# Changing a minibinder against the nucleoid-associated protein Synpcc7942_0464

## The sequences and the site

The target, Synpcc7942_0464 from Synechococcus elongatus: MAGKGFGFSLGKMKELADAFKKAQQVQEGAKQVQEDLNNMEIEGQAQGGLVKVWVSGNQEPLRAEIAPEALNEGAEVLSELVAAAMKDAYQKSTAAMKEKMEALTAGLGIPGL

The starting design, a 69-residue minibinder: MSELERNVRELREYLDRRIREYLRRSPDSIMVPAYYIVRNALDRAAAGLPPEAISPEEARRRARELFGR

The site on the target centers on a strand running from Leu62 to Ile66. Pro61 lies in the loop before it. After it come Pro68, Leu71 and Asn72, a short loop at Glu73 and Gly74, and a helix presenting Ala75, Leu78, Ser79, Val82 and Met86.

All structures and binding effects here are computed rather than measured, and could be mistaken. Each candidate is made from the best design so far and compared with it. We begin with a design that has no reliably predicted position on the target.

## Candidate 1: P51S

P51S is predicted to improve binding a great deal. With proline at this binder loop position, the complex is undefined. With serine, the binder settles into place and Ser51 rests against target Arg63 and Glu65. A small hydroxyl side chain plausibly suits these charged neighbors, and removing proline may also free the loop's backbone. The change is carried forward.

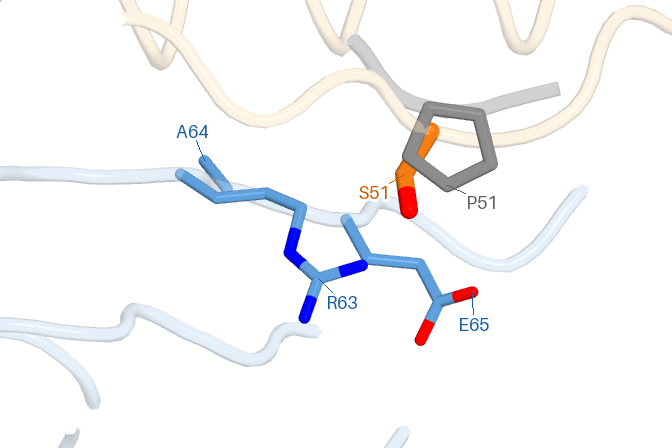
P51S beside target Arg63, Ala64 and Glu65, with the old side chain gray, the new one orange and target residues blue. Each close-up shows one of several predicted models, with close polar atoms joined by dashes; the text follows the consensus of the predictions, so the two can differ.

## Candidate 2: N7Q

Set against the best design so far, N7Q is predicted to bind far less well. Asn7, in the binder's first helix, hydrogen bonds to the backbone of target Leu71 and lies against Gly74. With glutamine, the binder has no dependable placement. The amide is the same, so the extra methylene may carry it past its backbone partner. Asn7 stays.

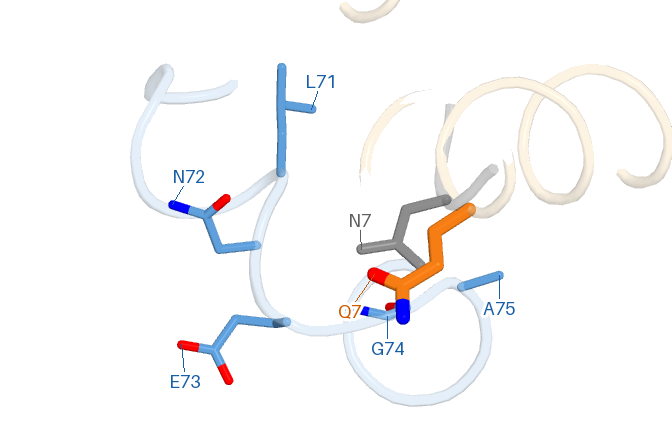
N7Q laid onto the earlier design's pose, near target Leu71 through Ala75.

## Candidate 3: I30V

In the I30V variant, the predicted interaction with the target is weakened. Ile30, in the binder's second helix, sits against target Glu60 and Pro61, whereas valine only grazes these residues and Tyr90. Being one carbon smaller, it probably lacks the reach to cover this loop. Ile30 is retained.

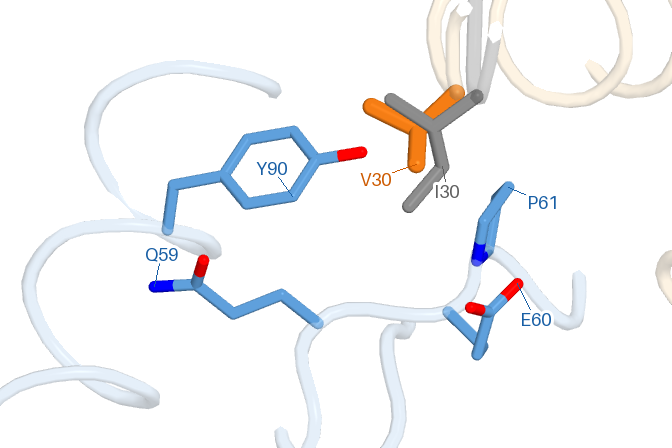
I30V with target Gln59, Glu60, Pro61 and Tyr90.

## Candidate 4: L42F

Modeling suggests that L42F greatly loosens binding relative to the best design so far. Leu42, in the binder's second helix, meets target Ile66, but with phenylalanine no convincing complex emerges. Both side chains are hydrophobic, so the likely difficulty is fitting a broad, rigid ring into the space. We keep leucine.

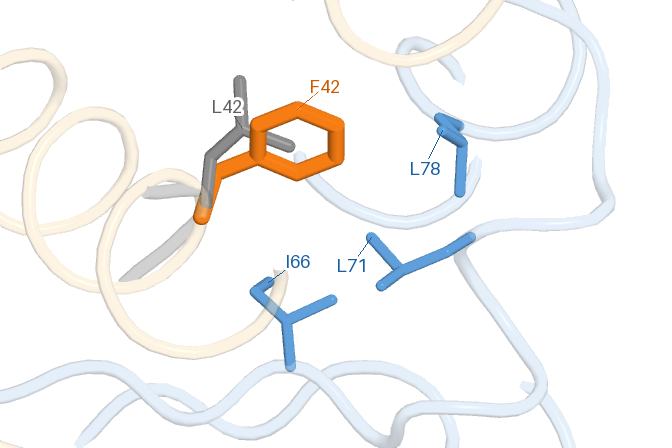
L42F with target Ile66, Leu71 and Leu78.

## Candidate 5: A34V

For A34V, the predicted verdict is a severely impaired binder. The methyl group of Ala34, on the binder's second helix, touches target Pro61. With valine, the binder's position becomes uncertain. Alanine may allow a close approach to the proline ring that a branched side chain blocks. The change is dropped.

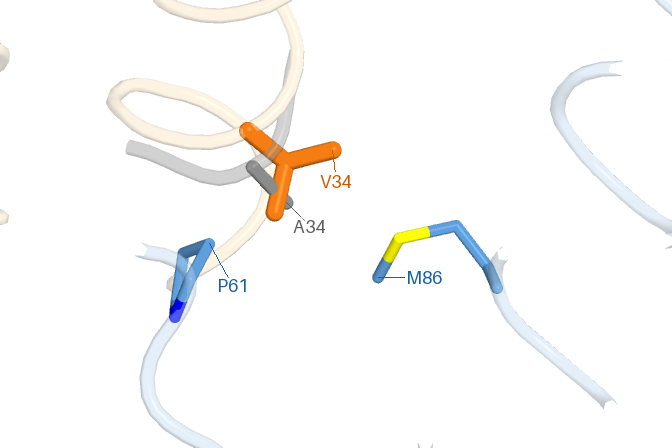
A34V with target Pro61 and Met86.

## Candidate 6: I37D/V38Y/A53N

I37D/V38Y/A53N is expected to impair binding severely. In the binder's second helix, Ile37 covers target Pro61, Arg63 and Ala64, while Val38 meets target Val82 and Met86. The binder's loop residue Ala53 just brushes target Leu62 and Arg63.

The variant cannot be placed with confidence. Aspartate may bury a charge, and tyrosine may crowd the target helix, but we cannot separate the effects of the three changes. None is kept.

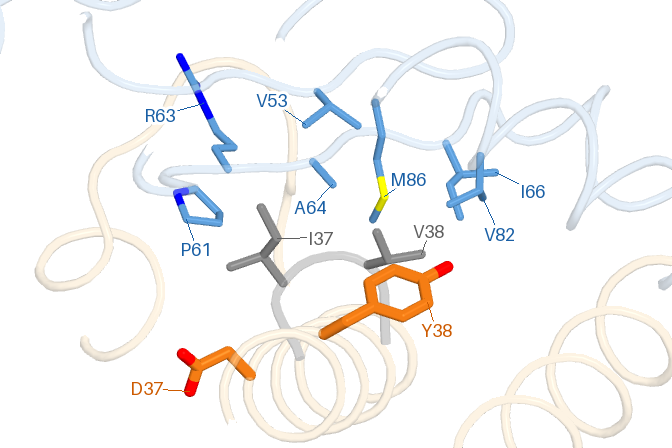
V38Y and I37D laid onto the earlier design's pose, near target Pro61, Arg63, Ala64, Val82 and Met86.

## Candidate 7: N7W

Compared with the best design so far, N7W has far inferior predicted binding. It replaces the small amide that bonds to the backbone of target Leu71, and again no reliable complex results. The large indole ring is probably hard to accommodate against the target loop at Gly74. Asn7 remains.

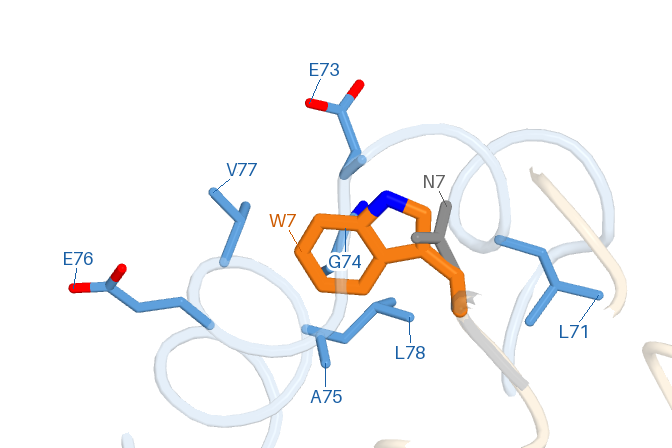
N7W laid onto the earlier design's pose, near target Leu71 and Glu73 through Leu78.

## Candidate 8: P33W

In the P33W variant, the interaction is expected to be greatly weakened. Pro33, in the binder's second helix, lies against target Pro61, while the tryptophan variant finds no clear position. As at binder position 34, bulk may prevent a close approach, although losing proline could also alter the helix. We keep Pro33.

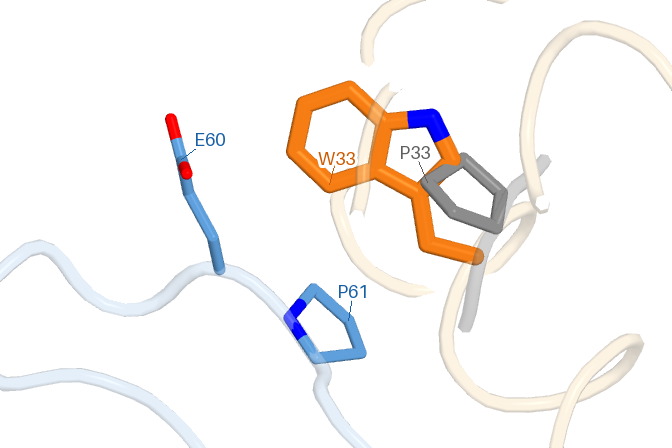
P33W with target Glu60 and Pro61.

## Candidate 9: A45T

The modeled complex suggests that A45T tightens binding greatly over the best design so far. Ala45, in the binder's second helix, contacts only target Ile66. Threonine hydrogen bonds to that residue's backbone and reaches target Pro68 and Leu71. Elsewhere, binder Ser51 gains a hydrogen bond to target Glu65.

Threonine seems well matched to this mixed surface, offering a hydroxyl to the backbone and a methyl to the nonpolar side chains. A45T is carried forward with P51S.

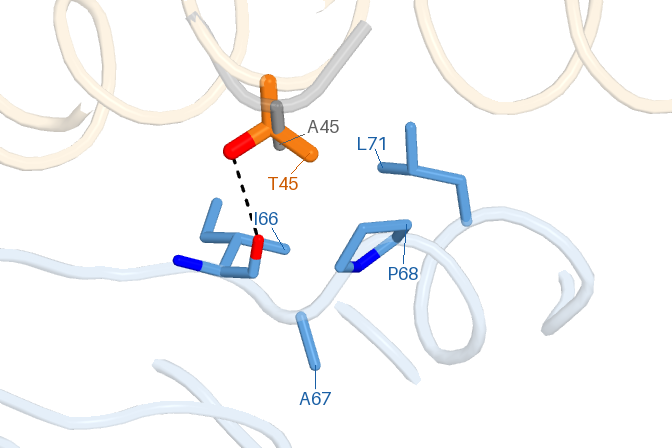
A45T with target Ile66, Ala67, Pro68 and Leu71.

## Candidate 10: I54L

The computed verdict on I54L is a much poorer binder. Ile54, in a binder loop, makes a backbone-to-backbone hydrogen bond with target Leu62. Leucine makes the same bond, so the contacts do not explain the loss. Ile54 stays.

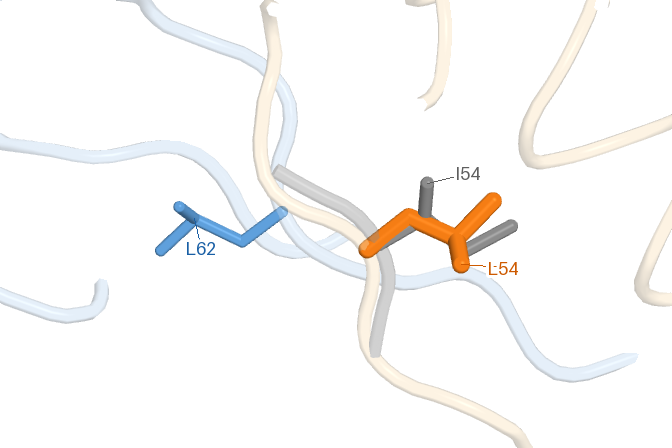
I54L beside target Leu62.

## Candidate 11: L4R/L11F/Y35L

L4R/L11F/Y35L is predicted to improve binding. In the binder's first helix, Arg4 keeps leucine's contact with target Leu71 and adds a hydrogen bond to the backbone of Pro68. Binder Leu11 touches target Leu78 and Ser79, and phenylalanine extends that coverage to Ala75 and Val82. In the binder's second helix, Tyr35 rests on target Met86, whereas Leu35 has no consistent partner.

Binder Asn7 and Ala41 also gain contacts with target Glu73 and Ile66, respectively. Arginine's long reach and phenylalanine's broad face may outweigh the lost tyrosine contact, but no change is tested alone. All three are carried forward.

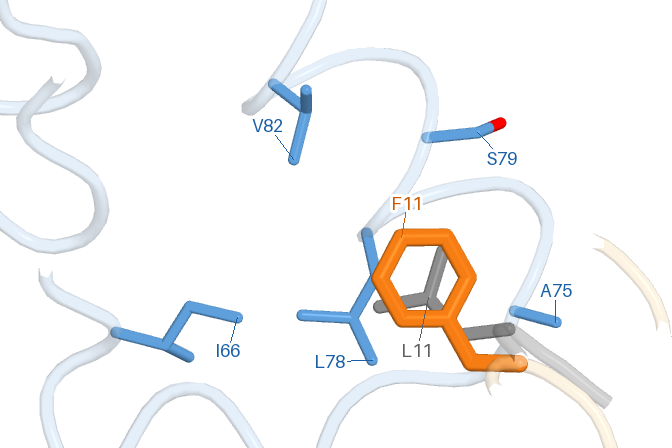
L11F with target Ile66, Ala75, Leu78, Ser79 and Val82.

## Candidate 12: I54V

Set against the best design so far, I54V shows about the same predicted binding. The backbone hydrogen bond to target Leu62 persists. Valine and isoleucine both branch at the beta carbon, unlike leucine, so one inference is that this branching favors the extended backbone shape that pairs with the target strand. With no clear gain, we retain Ile54.

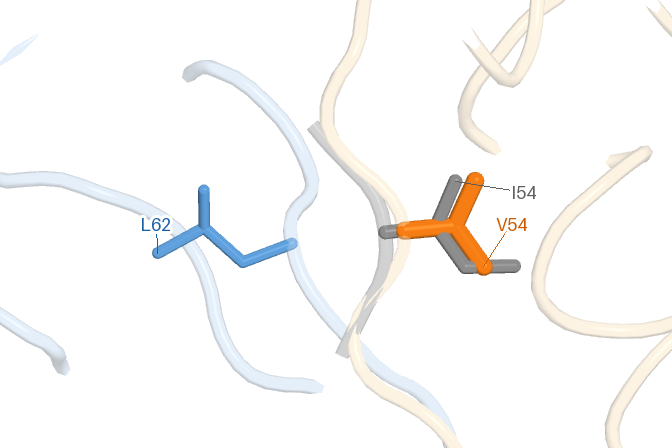
I54V beside target Leu62.

## Candidate 13: E10V/I30S/T45I

In the E10V/I30S/T45I variant, the modeled interaction is greatly weakened. In the binder's first helix, Val10 sits against target Ala75, which glutamate only skims. Binder Ser30 trades isoleucine's packing against target Pro61 for glancing contacts with Gln59, Pro61 and Tyr90. Binder Ile45 still meets target Ile66, Pro68 and Leu71, but has no hydroxyl to bond to the Ile66 backbone.

Both losses agree with earlier results at binder positions 30 and 45, though their shares are unknown. All three changes are discarded.

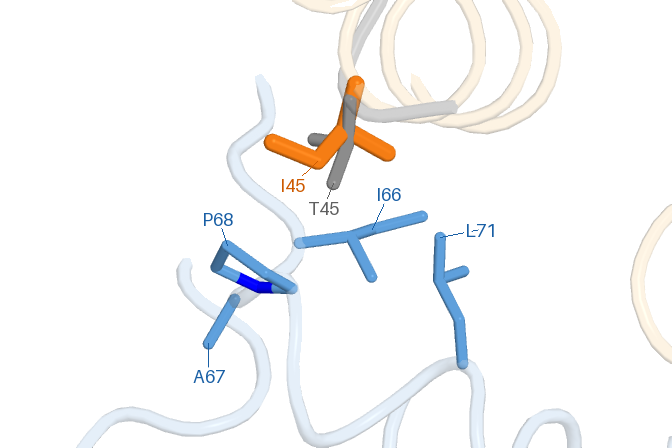
T45I with target Ile66, Ala67, Pro68 and Leu71.

## Candidate 14: I37W

The modeled complex suggests that I37W binds far more loosely than the best design so far. Binder Ile37 spans target Pro61 through Ala64. Tryptophan loses Ala64, and binder Ser51 loses both its hydrogen bond and its packing with target Arg63. The large ring may fit the strand poorly and disturb the neighboring loop contact. Ile37 is kept.

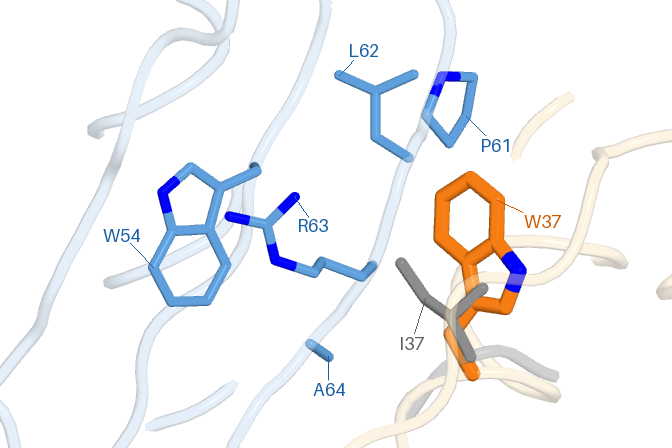
I37W with target Trp54 and Pro61 through Ala64.

## Candidate 15: N7H

For N7H, the predicted verdict is a roughly equivalent binder. Binder Asn7 now hydrogen bonds to the backbone of target Leu71, Asn72 and Glu73, and lies against Glu73. Histidine loses the Leu71 bond, keeps the rest and adds contact with Gly74. Its ring can place a nitrogen at about the same reach as asparagine's, which may explain why it is tolerated where glutamine and tryptophan, tried on an earlier design, are not. Asn7 stays.

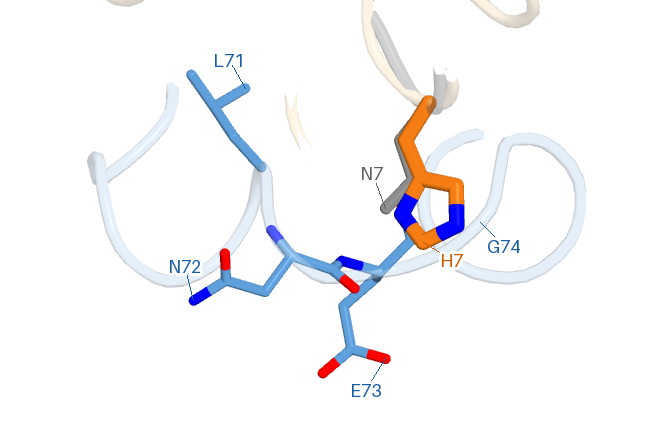
N7H with target Leu71, Asn72, Glu73 and Gly74.

## Candidate 16: A46S

A46S is expected to make little difference to binding. At this position in the binder's second helix, alanine and serine both only graze target Leu71, so the hydroxyl seems to have little to do. Binder Arg4 loses its hydrogen bond to the backbone of target Pro68 without an evident net cost. Ala46 is retained.

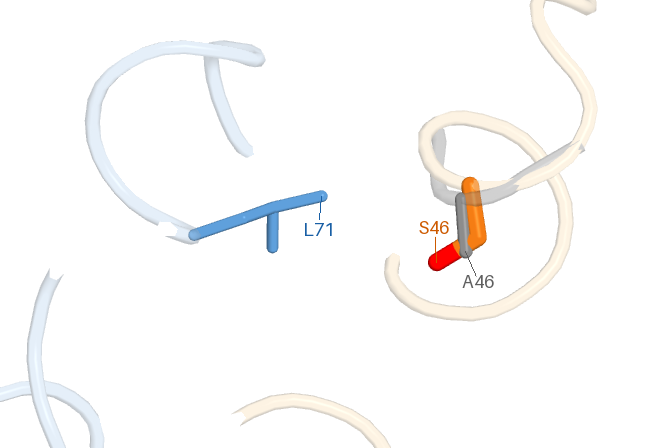
A46S beside target Leu71.

## Candidate 17: F11I/V38Q/L42I

Compared with the best design so far, F11I/V38Q/L42I is computed to bind far less well. Binder Ile11 keeps the contacts with target Ala75 and Leu78 but loses Ser79 and Val82. Binder Gln38, like valine, touches target Val82, but brings a polar amide to a nonpolar surface. Binder Ile42 adds target Leu71 and Leu78 to the existing Ile66 contact.

Binder Arg4 also loses its bond to target Pro68, and binder Asn7 its packing against target Glu73. Poorer seating of the first helix may contribute, but no single change can be blamed. None is adopted.

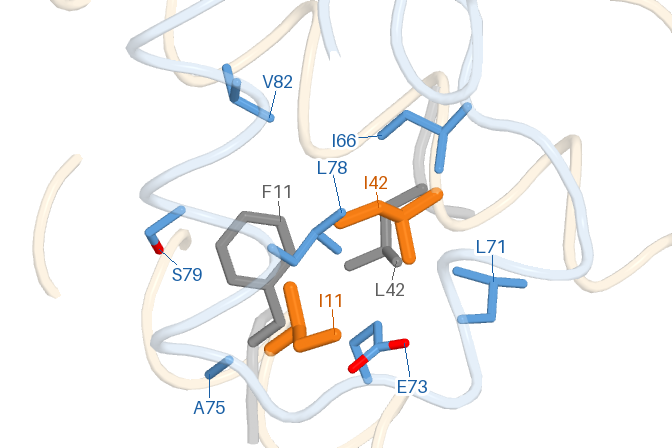
F11I and L42I with target Ile66, Leu71, Ala75, Leu78, Ser79 and Val82.

## The resulting design

The best design overall is candidate 11, which carries L4R/L11F/Y35L/A45T/P51S. It has a confidently modeled interface and is predicted to bind far better than the start.

Its sequence: MSERERNVREFREYLDRRIREYLRRSPDSIMVPALYIVRNALDRTAAGLPSEAISPEEARRRARELFGR

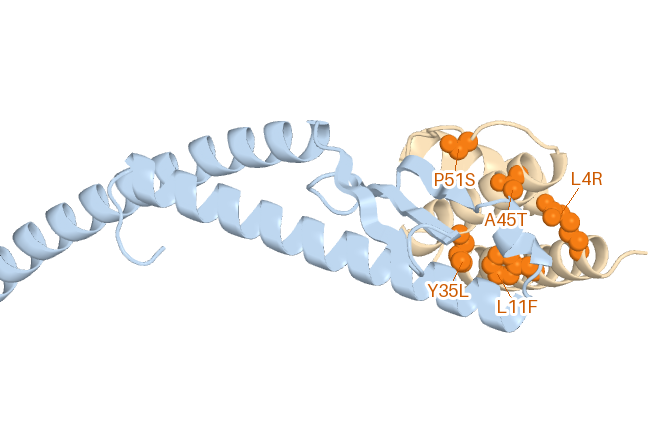
The whole final complex, with the target pale blue, the binder pale orange and side chains that differ from the start as orange spheres.

## What this target wants from a binder

The predictions favor closely fitted nonpolar packing. Target Pro61 is best met by binder Ile30 and the compact Pro33 and Ala34, with Ile37 continuing along the strand. Binder Ala41 and Leu42 cover target Ile66. Binder Val38 and Phe11 meet the target helix around Val82, although neither position is tested alone.

They also favor hydrogen bonds to the target's backbone: threonine at binder position 45 for Ile66, asparagine or histidine at 7 for the region around Asn72, and the main chain of isoleucine or valine at 54 for Leu62. Beside target Arg63 and Glu65, serine is preferred to proline at binder position 51.

The predictions argue against large aromatic rings at binder positions 7, 33, 37 and 42, valine at 34, glutamine at 7, leucine at 54 and a shorter side chain at 30. At this site, even a chemically conservative change can carry a large predicted cost when it alters reach or branching.